The target is a YCII-related domain-containing protein from Actinomycetota.

Target sequence: MKYAMLIYGDDSQWVDLPGEEKVKLRAEEMPRWVALFEELQKADPDVSGHELDGRTTAKVVRVRDGERIVTDGPFAETKEVVGGVFLADLPDLDEAIRLASQIPVAEMGSIEIRPVVQ

Starting nanobody, numbered sequentially along the chain: QVQLVESGGGLVQAGASLRLSCAASGSDGVKFLIEVGWYRQAPGKQRELVAAIMAFGGRTNYADSVKGRFTISRDRAKNMVYLQMNSLKPEDTAVYYCNFNYILGGKGQDSWGQGTQVTVSS

This is the structural model for those sequences.
Amino acid sequence: MKYAMLIYGDDSQWVDLPGEEKVKLRAEEMPRWVALFEELQKADPDVSGHELDGRTTAKVVRVRDGERIVTDGPFAETKEVVGGVFLADLPDLDEAIRLASQIPVAEMGSIEIRPVVQ
Amino acid sequence: QVQLVESGGGLVQAGASLRLSCAASGSDGVKFLIEVGWYRQAPGKQRELVAAIMAFGGRTNYADSVKGRFTISRDRAKNMVYLQMNSLKPEDTAVYYCNFNYILGGKGQDSWGQGTQVTVSS
């Protein structure tokens, strides 16, 4: 079944760490990203993923009584903003949850998983 | 293969500012860009992380020694990465390297530029 994985990050804060701990953390995070992408491609060779630009580039469009209304910013006024999306055909929701939990952003943000209606 | 070219280095006095640029080319076939960053290496020392941006709304990291003075940024439309260096110190003297980490051909890869020299005199 195809799933959408929406990556929500907090673009307002950064965690400060001592330099040696940052090098260690980075050395641990990069292999995790590589392994995740390799697993996604193995599960679905046609997996798609797109990084989205920051919240200040967002536009929201509505039509009310035949009138187009355009506003700046993300639809929801929240601390976390969508920063990326993956679309992958995965065996089941449990596998989707397992893979989403390996996305490093999940440790400080959120991953929303939605089945794609086909 | 992604190819990286750094520019903007030079000789400056302590307290000055510099802006480094990293131009990326040859990104056809890159499936996912994971991270972009700046590293530096002083003579006789190991290469160290200076600043990095994780893709997909991820973290921006700075070495403790540059925090509050340096800012990493991206211009995604121009495929550029920048390092704004303010309040430069003699300790910042090094060759600065740009690094892209990405997925190409189903495998994790990274690319490094040849570096740009920054020299800060007292």

Every structure and outcome here is a computed prediction of the interface, not a laboratory measurement.

Q: Changing the binder's glycine 58 to alanine and threonine 60 to leucine would impair recognition of the target. True?

A: Not true; predicted recognition stays steady. In CDR2, Ala58 only grazes target Asp11, where glycine had no lasting contact. Leu60 replaces a faint touch on target Trp14 with a backbone hydrogen bond, which makes no direct use of its greasy side chain. The starting design remains the baseline.

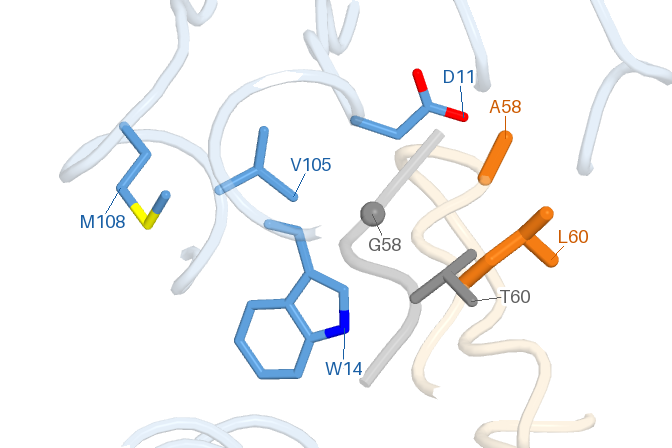
Threonine 60 to leucine and glycine 58 to alanine near target Asp11 and Trp14, with old side chains gray, new ones orange and target residues blue. Each close-up shows one of several predicted models, with close polar atoms joined by dashes; some don't hold up in repeat predictions, and the text doesn't count them.

Q: With phenylalanine 32 to methionine and lysine 107 to arginine, would the binder hold the target more firmly?

A: No, about as firmly as before in the prediction. Phe32 in CDR1 lies against target Phe37, Gly49 and Phe86. Methionine keeps Phe86 and finds Trp33, so a flexible hydrophobic chain seems an adequate substitute among these rings. In CDR3, Arg107 loses the lysine's marginal contact with target Glu38. Neither edit is kept.

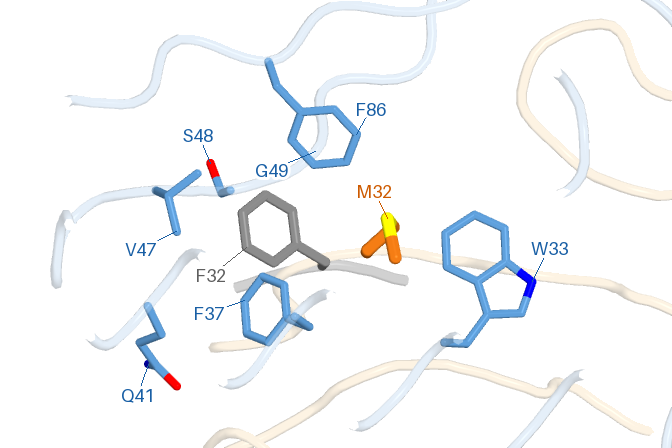
Phenylalanine 32 to methionine, with target Trp33, Phe37, Gly49 and Phe86.

Q: Tell me whether the design with glycine 58 to leucine and threonine 60 to isoleucine gains or loses affinity.

A: Neither; predicted affinity is about unchanged. Leu58 reaches target Gly83, while Ile60 skims target Trp14 much as threonine did. Elsewhere, small gains come with a lost contact between binder Met54 and target Trp33. The baseline stands.

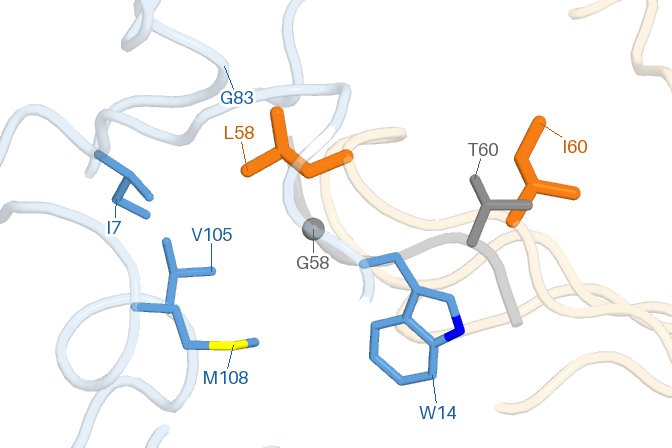
Glycine 58 to leucine and threonine 60 to isoleucine, with target Ile7, Trp14 and Gly83.

Q: If asparagine 61 to aspartate and asparagine 99 to methionine went into the binder, would the complex be more or less stable?

A: About equally stable, as modelled. Asp61 in CDR2 matches asparagine in shape and preserves both its hydrogen bond and its packing with target Trp14. Met99 in CDR3 gives up only a glancing contact with target Arg26. Both edits are dropped.

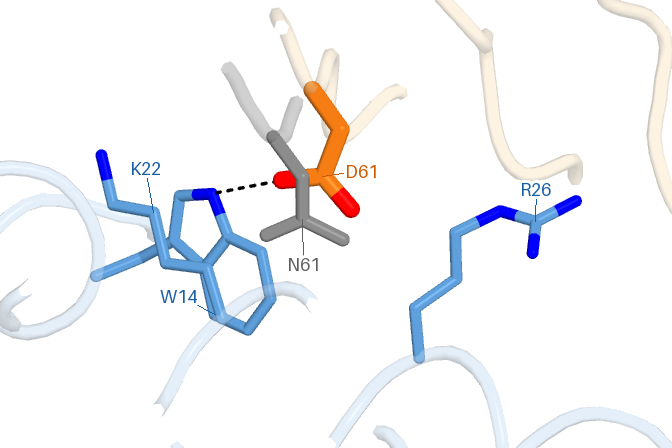
Asparagine 61 to aspartate, with target Trp14, Lys22 and Arg26.

Q: Would glycine 58 to arginine with arginine 59 to tyrosine make binding weaker than the baseline's, or stronger?

A: Probably neither; the predictions are roughly equal. Binder Arg59 forms a salt bridge with target Glu29 and leans on Trp14 and Met108. Tyr59 retains only Trp14, but Arg58 takes over the bridge and meets target Val105. The charge has moved one place along CDR2, which may explain the even result. The baseline is unchanged.

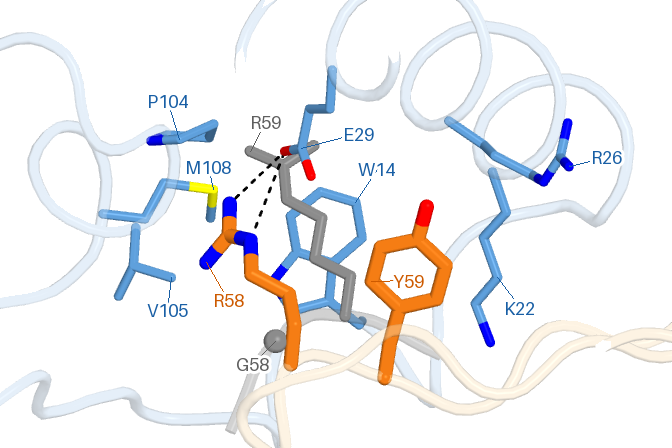
Glycine 58 to arginine and arginine 59 to tyrosine, with target Trp14, Glu29, Val105 and Met108.

Q: Isoleucine 103 to tryptophan would impair recognition. True?

A: Not true; computed recognition holds steady. Ile103 in CDR3 rests on Val34 and Phe37 of a target helix. Tryptophan keeps both, extends to Glu38 and hydrogen-bonds to Gln41. There is apparently room for the large ring, but the extra contacts bring no clear benefit, and isoleucine stays.

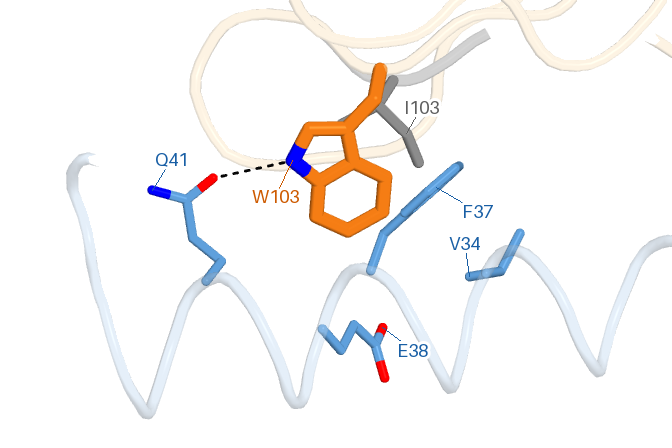
Isoleucine 103 to tryptophan, with target Val34, Phe37, Glu38 and Gln41.

Q: Had the binder carried glycine 108 to valine, would it grip more firmly?

A: No, its predicted grip is much the same. Gly108 in CDR3 brushes target Val34 and Glu38, whereas valine settles against Val34. This small hydrophobic contact seems insufficient to matter, and the edit is left behind.

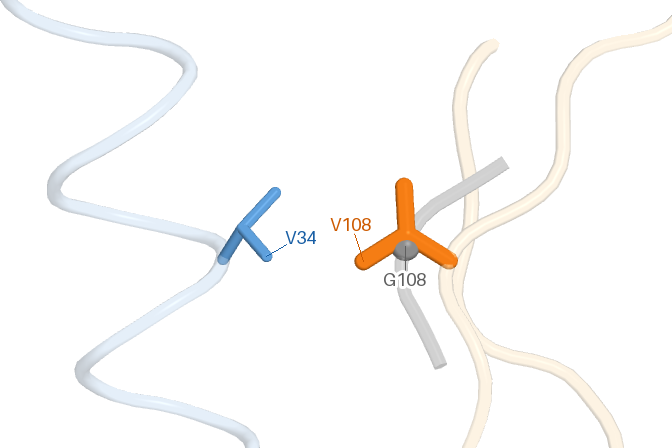
Glycine 108 to valine, beside target Val34.

Q: Tell me whether glycine 106 to glutamate with glycine 108 to tyrosine gains or loses affinity.

A: It gains predicted affinity. Both CDR3 glycines make only fleeting contact with the target helix. Now Glu106 lies against target Gln41, and Tyr108 covers target Val34. Side chains may fill space that the glycines left empty, and may also stiffen the loop, though this comparison cannot divide the credit. Both edits enter the baseline.

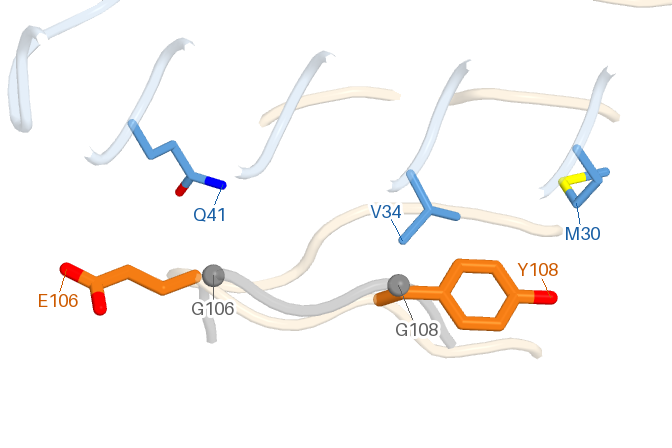
Glycine 106 to glutamate and glycine 108 to tyrosine, with target Met30, Val34 and Gln41.

Q: If lysine 31 to glycine went in, would the complex be more or less stable?

A: Far less stable, by prediction. Lys31 in CDR1 hydrogen-bonds to the backbone of target Pro45 and Val47 and rests against Val47. With glycine, the binder has no reliable modelled placement, so new contacts cannot be described. The long lysine probably anchors CDR1 by offering its amine to the target loop's carbonyls. It stays.

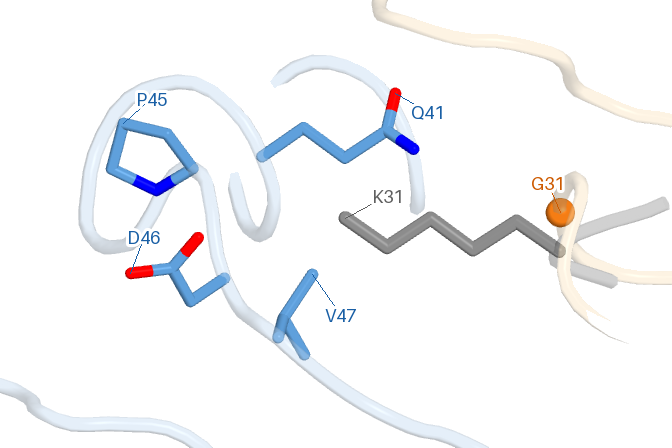
Lysine 31 to glycine, with target Pro45, Asp46 and Val47.

Q: Would tyrosine 108 to histidine bind weaker than the baseline, or stronger?

A: Probably neither; they are modelled as roughly equal. Histidine covers target Val34 just as tyrosine does, suggesting that a flat ring serves here without the tyrosine hydroxyl. The baseline keeps Tyr108.

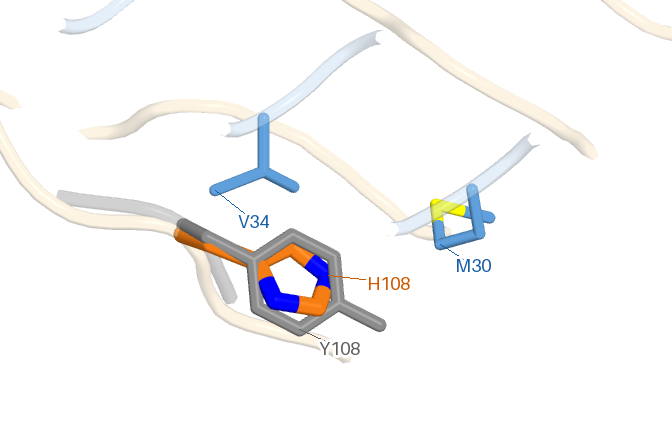
Tyrosine 108 to histidine, with target Met30 and Val34.

Q: Glycine 58 to leucine with asparagine 61 to glutamate would impair recognition. True?

A: Not true; recognition is predicted to improve. Gly58 only skims target Val105, but leucine nestles against it and against the strand residues Ile7, Tyr8, Gly9 and Gly83. Target glycines leave room that a hydrophobic side chain can fill. Glu61 comes loosely near the positively charged target Lys22 and Arg26, where Asn61 has no stable contact in this baseline. Binder Lys31 also shifts from target Val47 to a backbone pairing with Gly49.

Leu58 brought no gain earlier, with Ile60 and the original CDR3, so it cannot take sole credit. Both edits are carried forward.

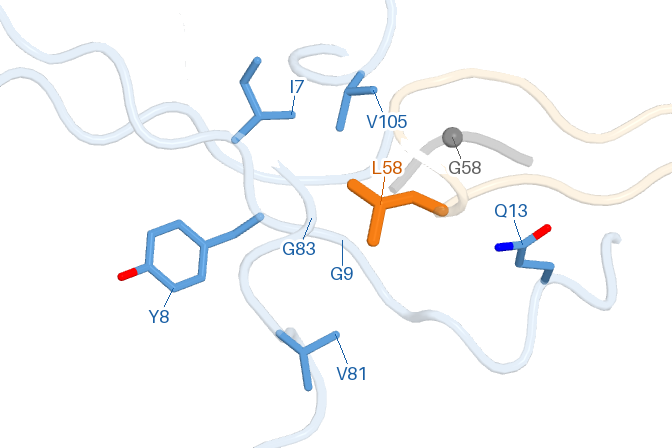
Glycine 58 to leucine, with target Ile7, Tyr8, Gly9, Gly83 and Val105.

Q: With tyrosine 108 to valine, would the binder hold on more firmly?

A: No, less firmly in the prediction. Valine still meets target Val34, so the local contacts alone do not explain the drop, although binder Phe56 also loses target Gly49. Since valine was no better than glycine and histidine matched tyrosine, a ring's broad face may be what counts. Tyr108 remains.

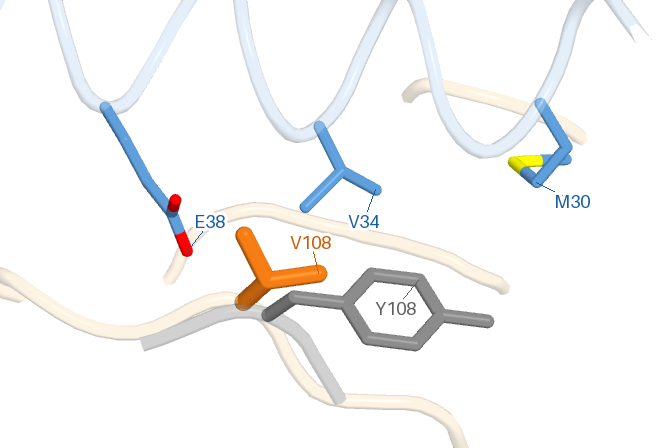
Tyrosine 108 to valine, with target Met30, Val34 and Glu38.

Q: Tell me whether glutamate 106 to leucine gains or loses affinity.

A: It loses a great deal of predicted affinity. Leucine actually makes fuller contact with target Gln41 than glutamate now does, so that contact cannot account for the loss. Binder Lys31 loses its backbone pairing with target Gly49, hinting at a wider disturbance. This polar edge may suit a charged residue better than a greasy one. Glu106 is retained.

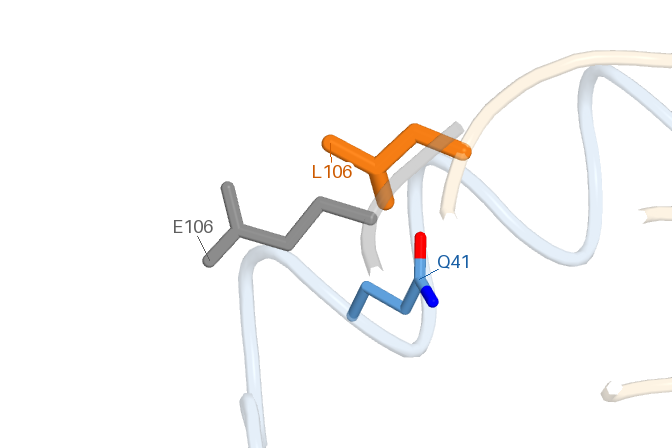
Glutamate 106 to leucine, beside target Gln41.

Q: If arginine 59 to tyrosine went in alone, would the complex be more or less stable?

A: Far more stable, as computed. Arginine's salt bridge to target Glu29 disappears. Instead, the tyrosine sits among target Asp10, Asp11, Gln13, Trp14, Val105 and Met108 and hydrogen-bonds to Gln13, a mixed pocket that seems suited to a ring with a polar tip. Binder Thr60 gains a backbone hydrogen bond to target Asp11, while binder Tyr39 and Leu49 let go of target Arg26.

Beside Arg58, this same tyrosine reached only Trp14, so its value probably depends on how the surrounding loop is seated. Tyr59 joins the baseline.

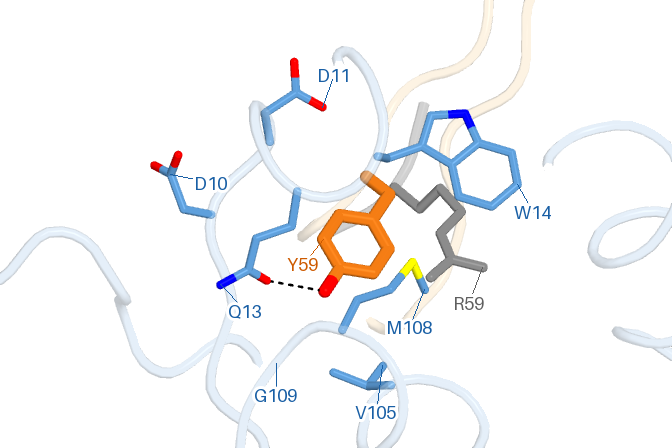
Arginine 59 to tyrosine, with target Asp10, Asp11, Gln13, Trp14, Val105 and Met108.

Q: Would threonine 60 to histidine bind weaker than the baseline, or stronger?

A: Stronger, most likely, according to the prediction. Histidine preserves the backbone hydrogen bond to target Asp11 and adds one from its side chain. Its ring can donate a hydrogen bond, as the leucine and isoleucine side chains tried here cannot, though those were tested in a different loop setting. His60 is kept.

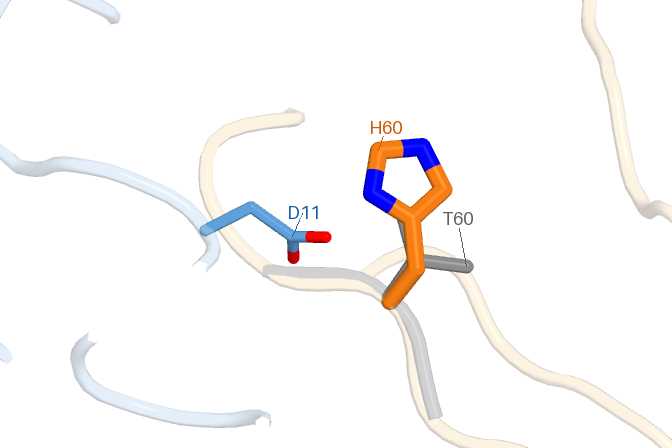
Threonine 60 to histidine, beside target Asp11.

Q: Glutamate 35 to aspartate with glycine 105 to tyrosine would impair recognition. True?

A: True, predicted recognition is severely impaired. The shorter Asp35 in CDR1 still touches target Met30 but loses the salt bridge to Arg26, while staying near the like charge of Glu29. In CDR3, Tyr105 forfeits glycine's backbone hydrogen bond to target Gln41 and finds no lasting partner. Either edit could be responsible, and neither is kept.

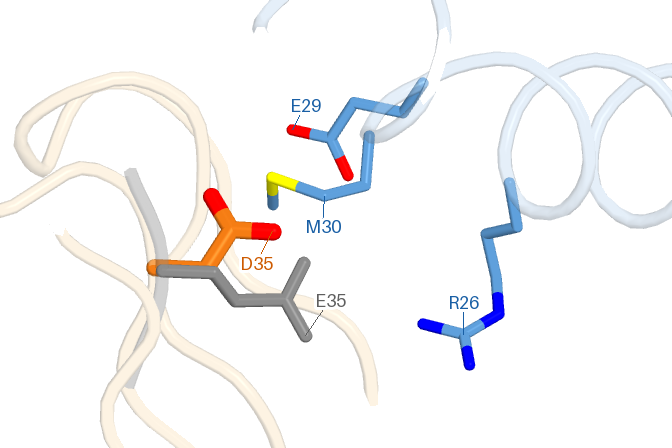
Glutamate 35 to aspartate, with target Arg26, Glu29 and Met30.

The best design carries Leu58, Tyr59, His60, Glu61, Glu106 and Tyr108. It is predicted to bind far better than the starting nanobody, with a confidently modelled interface.

Final sequence: QVQLVESGGGLVQAGASLRLSCAASGSDGVKFLIEVGWYRQAPGKQRELVAAIMAFGLYHEYADSVKGRFTISRDRAKNMVYLQMNSLKPEDTAVYYCNFNYILGEKYQDSWGQGTQVTVSS

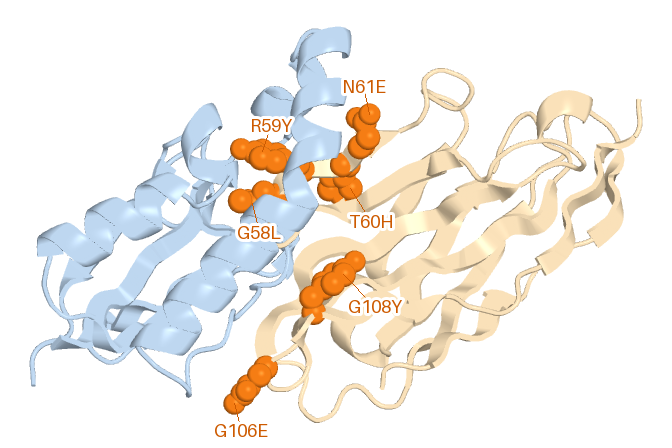
The whole final complex, with the target pale blue, the binder pale orange and side chains that differ from the start shown as orange spheres.

What does this target want from a binder? The predictions favor a hydrophobic center, with binder Phe32, Ile34, Phe56 and Ile103 spread over target Met30, Trp33, Phe37 and Phe86. In CDR2 they favor a combination: leucine at 58 against the target's strands, tyrosine at 59 beside Gln13 and Trp14, and a hydrogen-bonding histidine at 60 facing Asp11. Binder Glu61 completes this stretch, meeting target Trp14 and forming a salt bridge with Lys22 in the final model. In CDR3 they favor glutamate at 106 and a ring at 108 over target Val34.

Around that center, the models retain polar anchors: binder Lys31 on the target backbone, Glu35 with target Arg26, Gly105 with target Gln41, and framework Arg74 and Arg76 at the acidic patch of target Glu51 and Asp53. They disfavor glycine at 31, leucine at 106, valine in place of the ring at 108, and Asp35 combined with Tyr105. Extra contact alone does not assure a predicted gain, and an edit that is neutral in one setting can matter greatly once its neighbors change.